# Substitutions in an antibody Fv against a clostridial protein

The starting design is an antibody Fv modelled against a predicted transcriptional regulator from Clostridia, which it contacts through all three VH CDRs.

Target sequence: MISYKPLFETMSAKGITSYALFKKGFPKATYYSIRKGNSVSTNTINQLCKILKCSVSDIIEYVEDEE

Starting design: VH: QVQLVQSGAEVKKPGSSVKVSCKASGGTFKYAATSWVRQAPGQGLEWMGRIIPIFGETNYAQKFQGRVTITADKSTSTAYMELSSLRSEDTAVYYCARISFREDDYNGVYYLTVWGQGTAVTVSS VL: DIQMTQSPSSLSASVGDRVTITCRASQSIDTRLSWYQQKPGKAPKLLIYAASSLQSGVPSRFSGSGSGTDFTLTITSLQPEDFATYYCQQGANEILTFGQGTKVEIK

Structure prediction before any mutation:
Amino acid sequence: MISYKPLFETMSAKGITSYALFKKGFPKATYYSIRKGNSVSTNTINQLCKILKCSVSDIIEYVEDEE
Amino acid sequence: QVQLVQSGAEVKKPGSSVKVSCKASGGTFKYAATSWVRQAPGQGLEWMGRIIPIFGETNYAQKFQGRVTITADKSTSTAYMELSSLRSEDTAVYYCARISFREDDYNGVYYLTVWGQGTAVTVSS
Amino acid sequence: DIQMTQSPSSLSASVGDRVTITCRASQSIDTRLSWYQQKPGKAPKLLIYAASSLQSGVPSRFSGSGSGTDFTLTITSLQPEDFATYYCQQGANEILTFGQGTKVEIK
């Protein structure tokens, strides 16, 4: 599965609140959709990397499902 | 339950440098910001700076800008603080601490949750 | 850097007393203030974060209040283990600063 855990760790480490993301133009609805675990477009990942000045691996990761 | 273990006490001469280590165990290191705080004998706490290991991002208190260098080694889960051009007033206990950041009602707050045991540095001729 | 001023610098109190320590920020920091306790020879210990949130494992006799520039730490019934030095710390941005400390001594 694809996890957004890196996104939240990156935001916490850099001291970026959800409010700060919104002020930089990131849509509220998209952010809360991410919080619910919903998939997003690669354009959304691109926007997060640009705002947070990080790589894709700092936004999402693949986590193997347990058998 | 992160534990922070610091290197041992040091005695240094004026004009030299000191490099104190802080090894993290029992938790994640990669995104965890590490801060350095010192305390001169009988004095209060002075925040020196911090690093985010994965990004190599640092921030320093104005007082220490130009003399302090904070680094991290992800492979050993260790942060380092180097203070150069030592003077007798740099005699202090140096602590590392894990910075936490919490979003609460759109506010973000930084605070220090886990502390190392401290490293005594004495600067004398 | 945001300056933090604590008051008083020291105080003497007896077991069972109510103790109040104040902290003032040089500019508004909303609720982004934390309180620490330090005993001699030990690292500081977090008591309160975000002005009023009690850290896990801290006794309920400790409380914090305030917002903007003026903050208060209160100990409602001082215990023998509470004789220590207390520090406030602003965490409003990536450059942290501490108050100068308040030493609570046995009367």

Numbering is sequential along each chain. In CDR-H1, VH Y31 lies against target E9, T10 and D58 and hydrogen-bonds to D58. In CDR-H2, VH I52, F55 and E57 gather around target K14. In CDR-H3, VH F101, E103, Y106 and Y110 follow the target from helical S12 through a loop to S18 and Y19.

All structures and binding changes here are computed from predicted interfaces, not measured.

## VH F55E

This mutant ranks far worse than the starting design. VH F55 nestles among target T10, K14, C54 and D58, whereas the mutant cannot be placed reliably. Glutamate probably gives up nonpolar contact while bringing a negative charge near target D58.

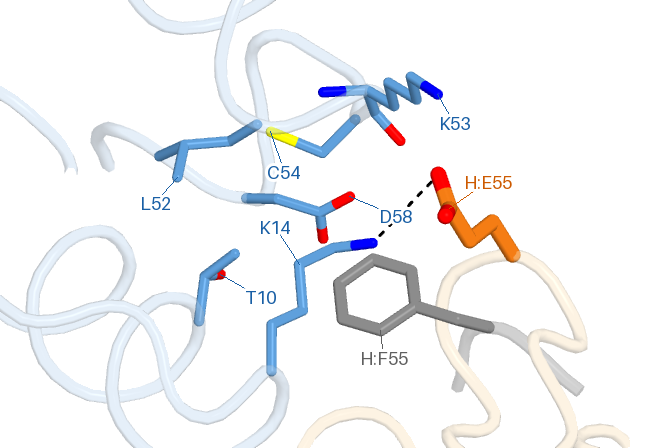
VH F55E near target T10, K14, C54 and D58, with the old side chain gray, the new one orange and target residues blue. The close-ups each come from a single predicted structure, whose polar contacts are dashed; the description keeps to bonds found in a majority of the models.

## VH Y31K, R50M, E57Q and Y106F

Predicted binding is much weaker than for the starting design, and the pose is uncertain. The substitutions remove the VH Y31 hydrogen bond to target D58 and the charge behind VH E57's salt bridge to target K14. They also alter VH R50, which grazes target A13, and the ring on target Y19. No single change can be blamed.

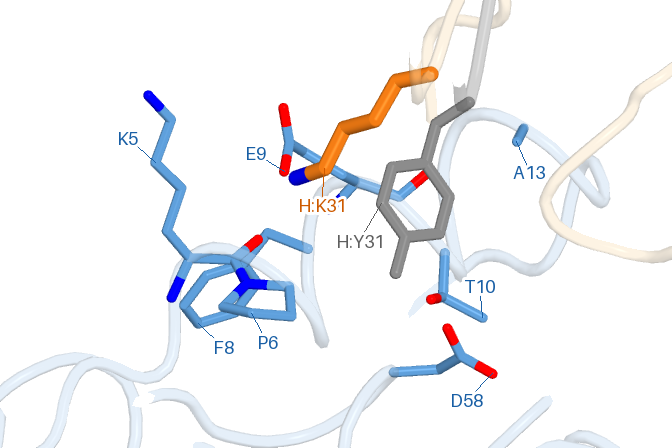
VH Y31K, laid onto the earlier pose, near target E9, T10 and D58.

## VH Y110R

The mutant is expected to be a stronger binder than the starting design and becomes the current lead. Tyrosine rests on target G15, while arginine hydrogen-bonds to the backbone of target K14. That residue ends a helix, where exposed carbonyls may welcome a positively charged donor.

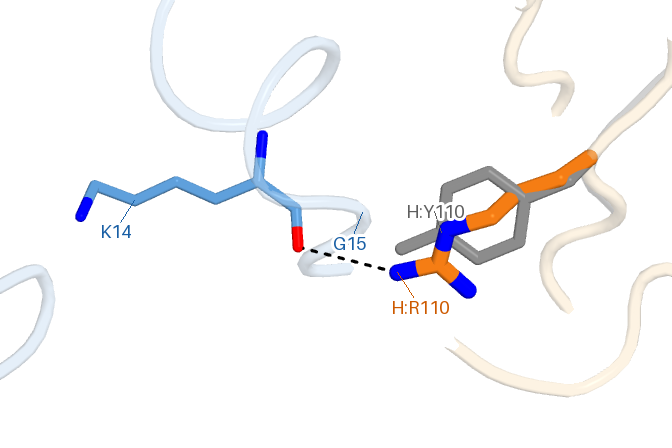
VH Y110R beside target K14 and G15.

## VH T28S, F55L, F101I and Y106W

By the score, this combination is far inferior to the current lead. No dependable pose emerges. Smaller aliphatic side chains replace the rings of VH F55 and F101, the latter covering target S12, G15, I16 and T17. Lost packing is plausible, but cannot be separated from the changes near target E9 and Y19.

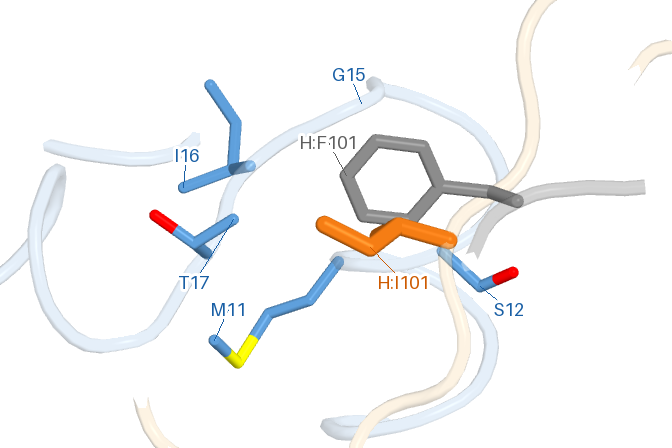
VH F101I beside target S12, G15, I16 and T17.

## VH E103R

Arginine here is predicted to bind worse than the current lead. VH E103 contacts target T17 and hydrogen-bonds to both the backbone and side chain of S18. Arginine keeps the T17 contact but bonds to target S12 instead. VH D105 gains hydrogen bonds to target S18, Y19 and Y32, apparently without making up the loss. Glutamate may better suit the start of a helix, where backbone NH groups are exposed.

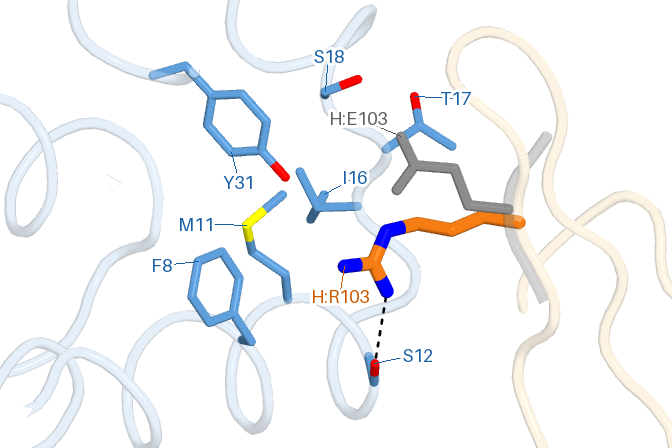
VH E103R with target S12, T17 and S18.

## VH I52A

Predicted binding is far weaker than the current lead's. VH I52 sits against target A13 and K14, and with alanine the model finds no convincing arrangement. A lone methyl group probably leaves a gap against this helix.

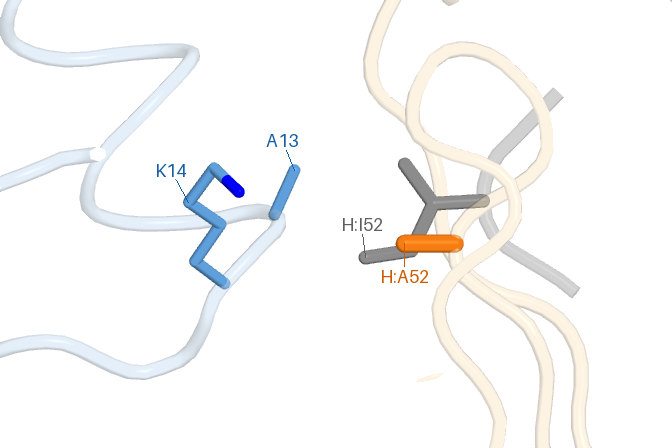
VH I52A next to target A13 and K14.

## VH T28H, F101S, D105M and R110Q

This mutant ranks much worse than the current lead. Its placement is unreliable. Losing the VH F101 ring from the target loop is a plausible cause, but the arginine bonded to target K14 also goes, as do side chains brushing target E9 and Y19.

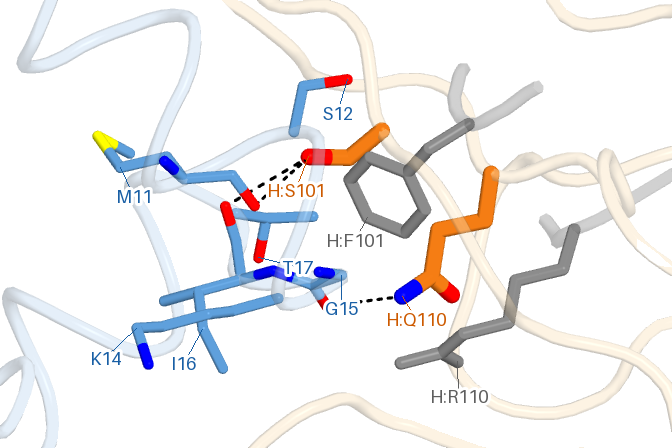
VH F101S and R110Q near target S12, K14, G15 and T17.

## VH F55M

Methionine is expected to give a much weaker binder than the current lead. As with glutamate, no trustworthy pose results. Since methionine is nonpolar, charge alone cannot explain both outcomes. The patch formed by target T10, K14, C54 and D58 seems to favor a broad, rigid ring.

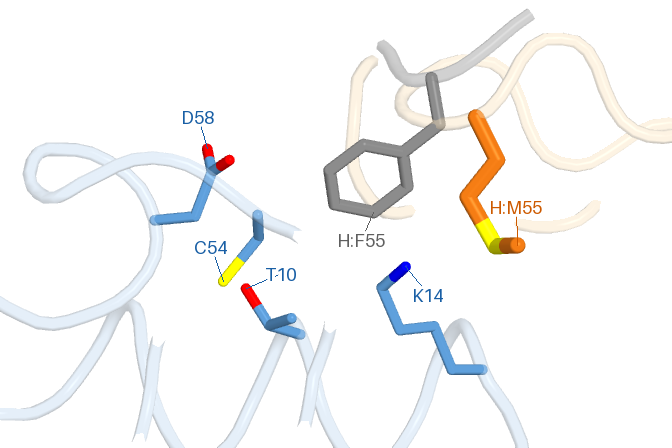
VH F55M among target T10, K14, C54 and D58.

## VH A33V

This substitution ranks better and joins VH Y110R in the current lead. Alanine at this CDR-H1 position makes no consistent contact, but valine reaches target A13. Its extra methyl groups likely extend the nonpolar contact that VH I52 already makes there.

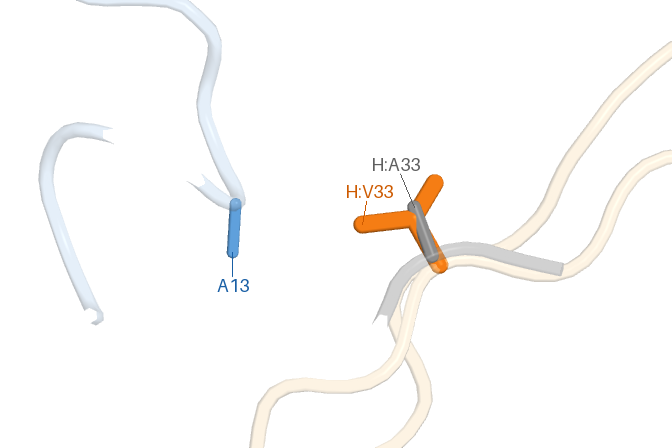
VH A33V beside target A13.

## VH T28S, Y106D and R110Y with VL N93T

Predicted binding is about the same, so the current lead stays. VH S28 and VL T93, like their predecessors, make no lasting contact, and VH D106 still meets target Y19. VH R110 only skims target K14 and G15 in the current lead, which may be why reverting it is tolerated here. The restored tyrosine rests on target G15, and VH F101 gains a backbone hydrogen bond to target S12. Opposing effects could also cancel.

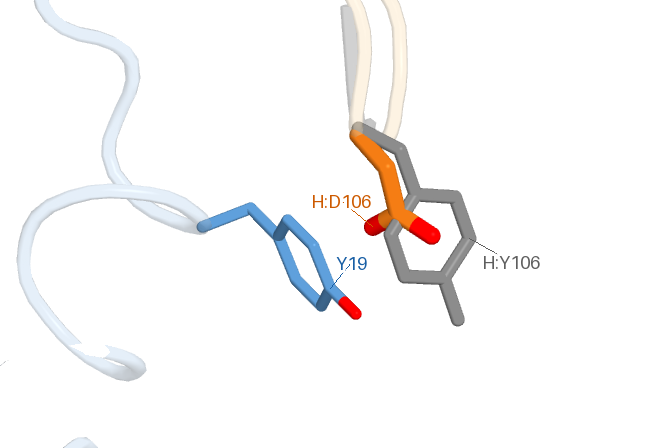
VH Y106D beside target Y19.

## VH F101M

The mutant is inferior to the current lead by the score. Phenylalanine spans target S12, G15, I16 and T17, while methionine retains only G15. A flat ring probably covers the exposed backbone around this glycine better than a narrow, flexible chain.

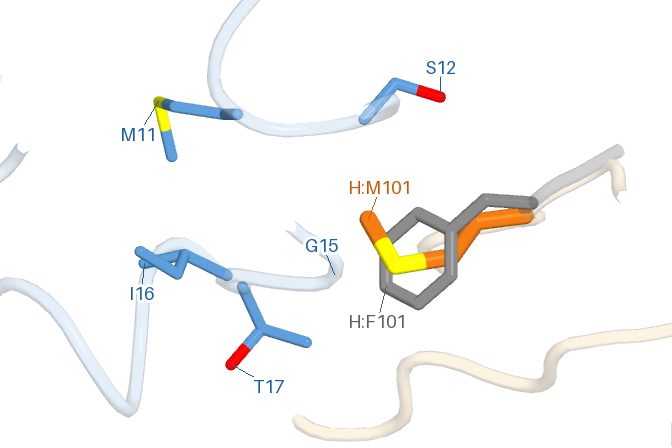
VH F101M with target S12, G15, I16 and T17.

## VH Y31L

With leucine, the design is predicted to bind far worse than the current lead. It still touches target E9 but loses T10 and D58, including the hydrogen bond, probably because leucine is shorter and has no hydroxyl. Elsewhere, VH E103 loses its packing against target S18.

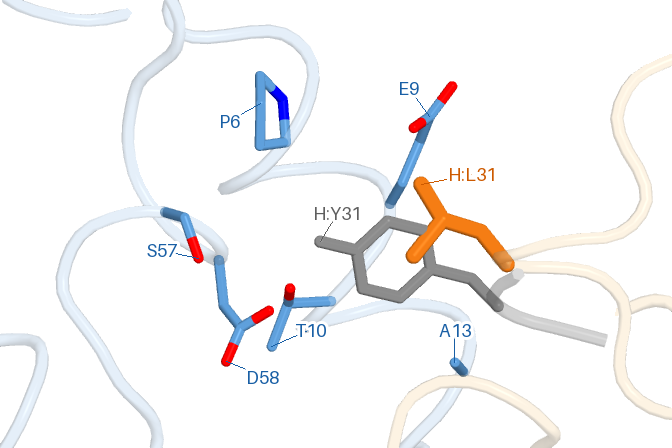
VH Y31L near target E9, T10 and D58.

## VH Y31I

Isoleucine also ranks far worse than the current lead. It contacts target E9 and picks up A13, but again misses T10 and D58. Both aliphatic substitutions suggest that hydrophobic bulk cannot replace tyrosine's ring and hydrogen-bonding tip.

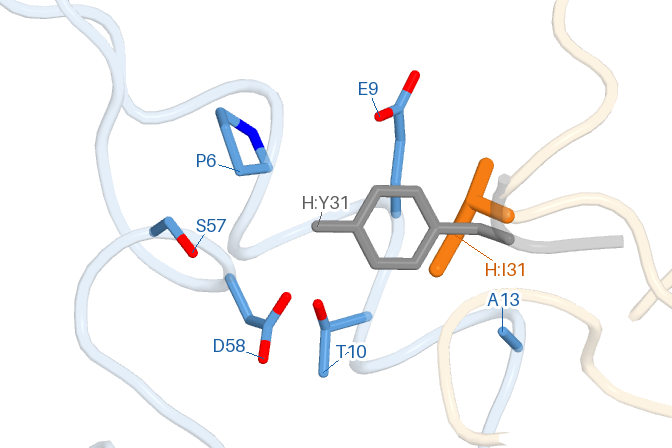
VH Y31I near target E9, T10, A13 and D58.

## VH Y106Q

This mutant ranks about level with the current lead and is not carried forward. Glutamine lies against target Y19 as tyrosine does, so this contact appears not to need an aromatic partner.

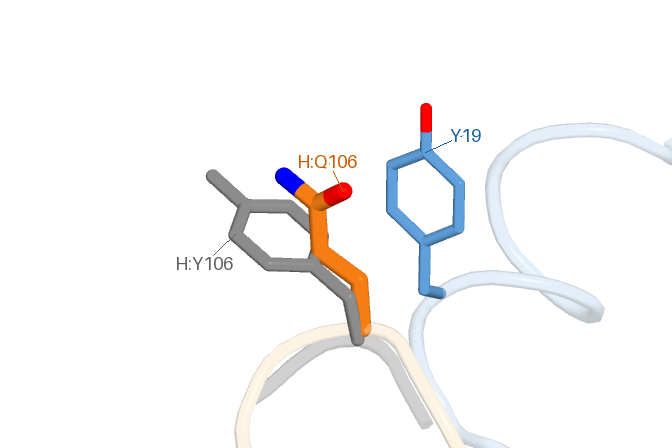
VH Y106Q next to target Y19.

## VH T28S, T34I, I99V and D104S

Predicted binding is stronger, and all four substitutions enter the current lead. None of these CDR-H1 and CDR-H3 positions steadily touches the target before or after, so contacts do not explain the gain. An effect on loop shape is possible, but no single substitution can be credited.

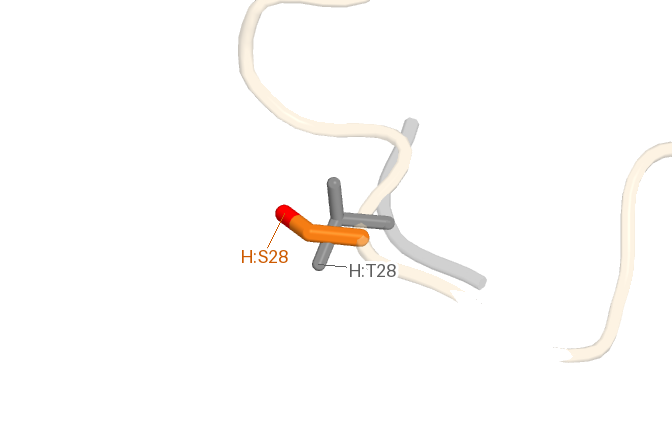
VH T28S, with no target residue close enough to draw.

## The resulting design and what the target favors

The best design carries VH T28S, A33V, T34I, I99V, D104S and Y110R, with VL unchanged. It ranks far better than the start, and its interface is confidently predicted.

Final design: VH: QVQLVQSGAEVKKPGSSVKVSCKASGGSFKYAVISWVRQAPGQGLEWMGRIIPIFGETNYAQKFQGRVTITADKSTSTAYMELSSLRSEDTAVYYCARVSFRESDYNGVRYLTVWGQGTAVTVSS VL: DIQMTQSPSSLSASVGDRVTITCRASQSIDTRLSWYQQKPGKAPKLLIYAASSLQSGVPSRFSGSGSGTDFTLTITSLQPEDFATYYCQQGANEILTFGQGTKVEIK

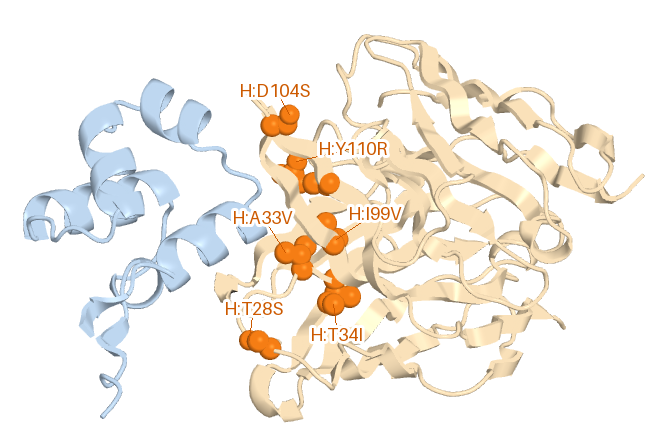
The final complex, with the target pale blue, the binder pale orange and side chains that differ from the start as orange spheres.

The predictions favor three aromatic anchors: tyrosine at VH 31, hydrogen-bonded to target D58; phenylalanine at VH 55, among target T10, K14, C54 and D58; and phenylalanine at VH 101, over the target's G15 loop. They also favor branched nonpolar side chains at VH 33 and 52 against target A13, and glutamate at VH 103 to accept hydrogen bonds from target S18. VH E57 keeps its salt bridge to target K14, though it is never varied alone.

VH 106 tolerates a polar replacement. Arginine at VH 110 improves predicted binding when introduced, but its hydrogen bond does not persist. The changes to avoid, by these predictions, are replacing the anchors with aliphatic or charged side chains, trimming VH I52 to alanine and reversing the charge at VH 103.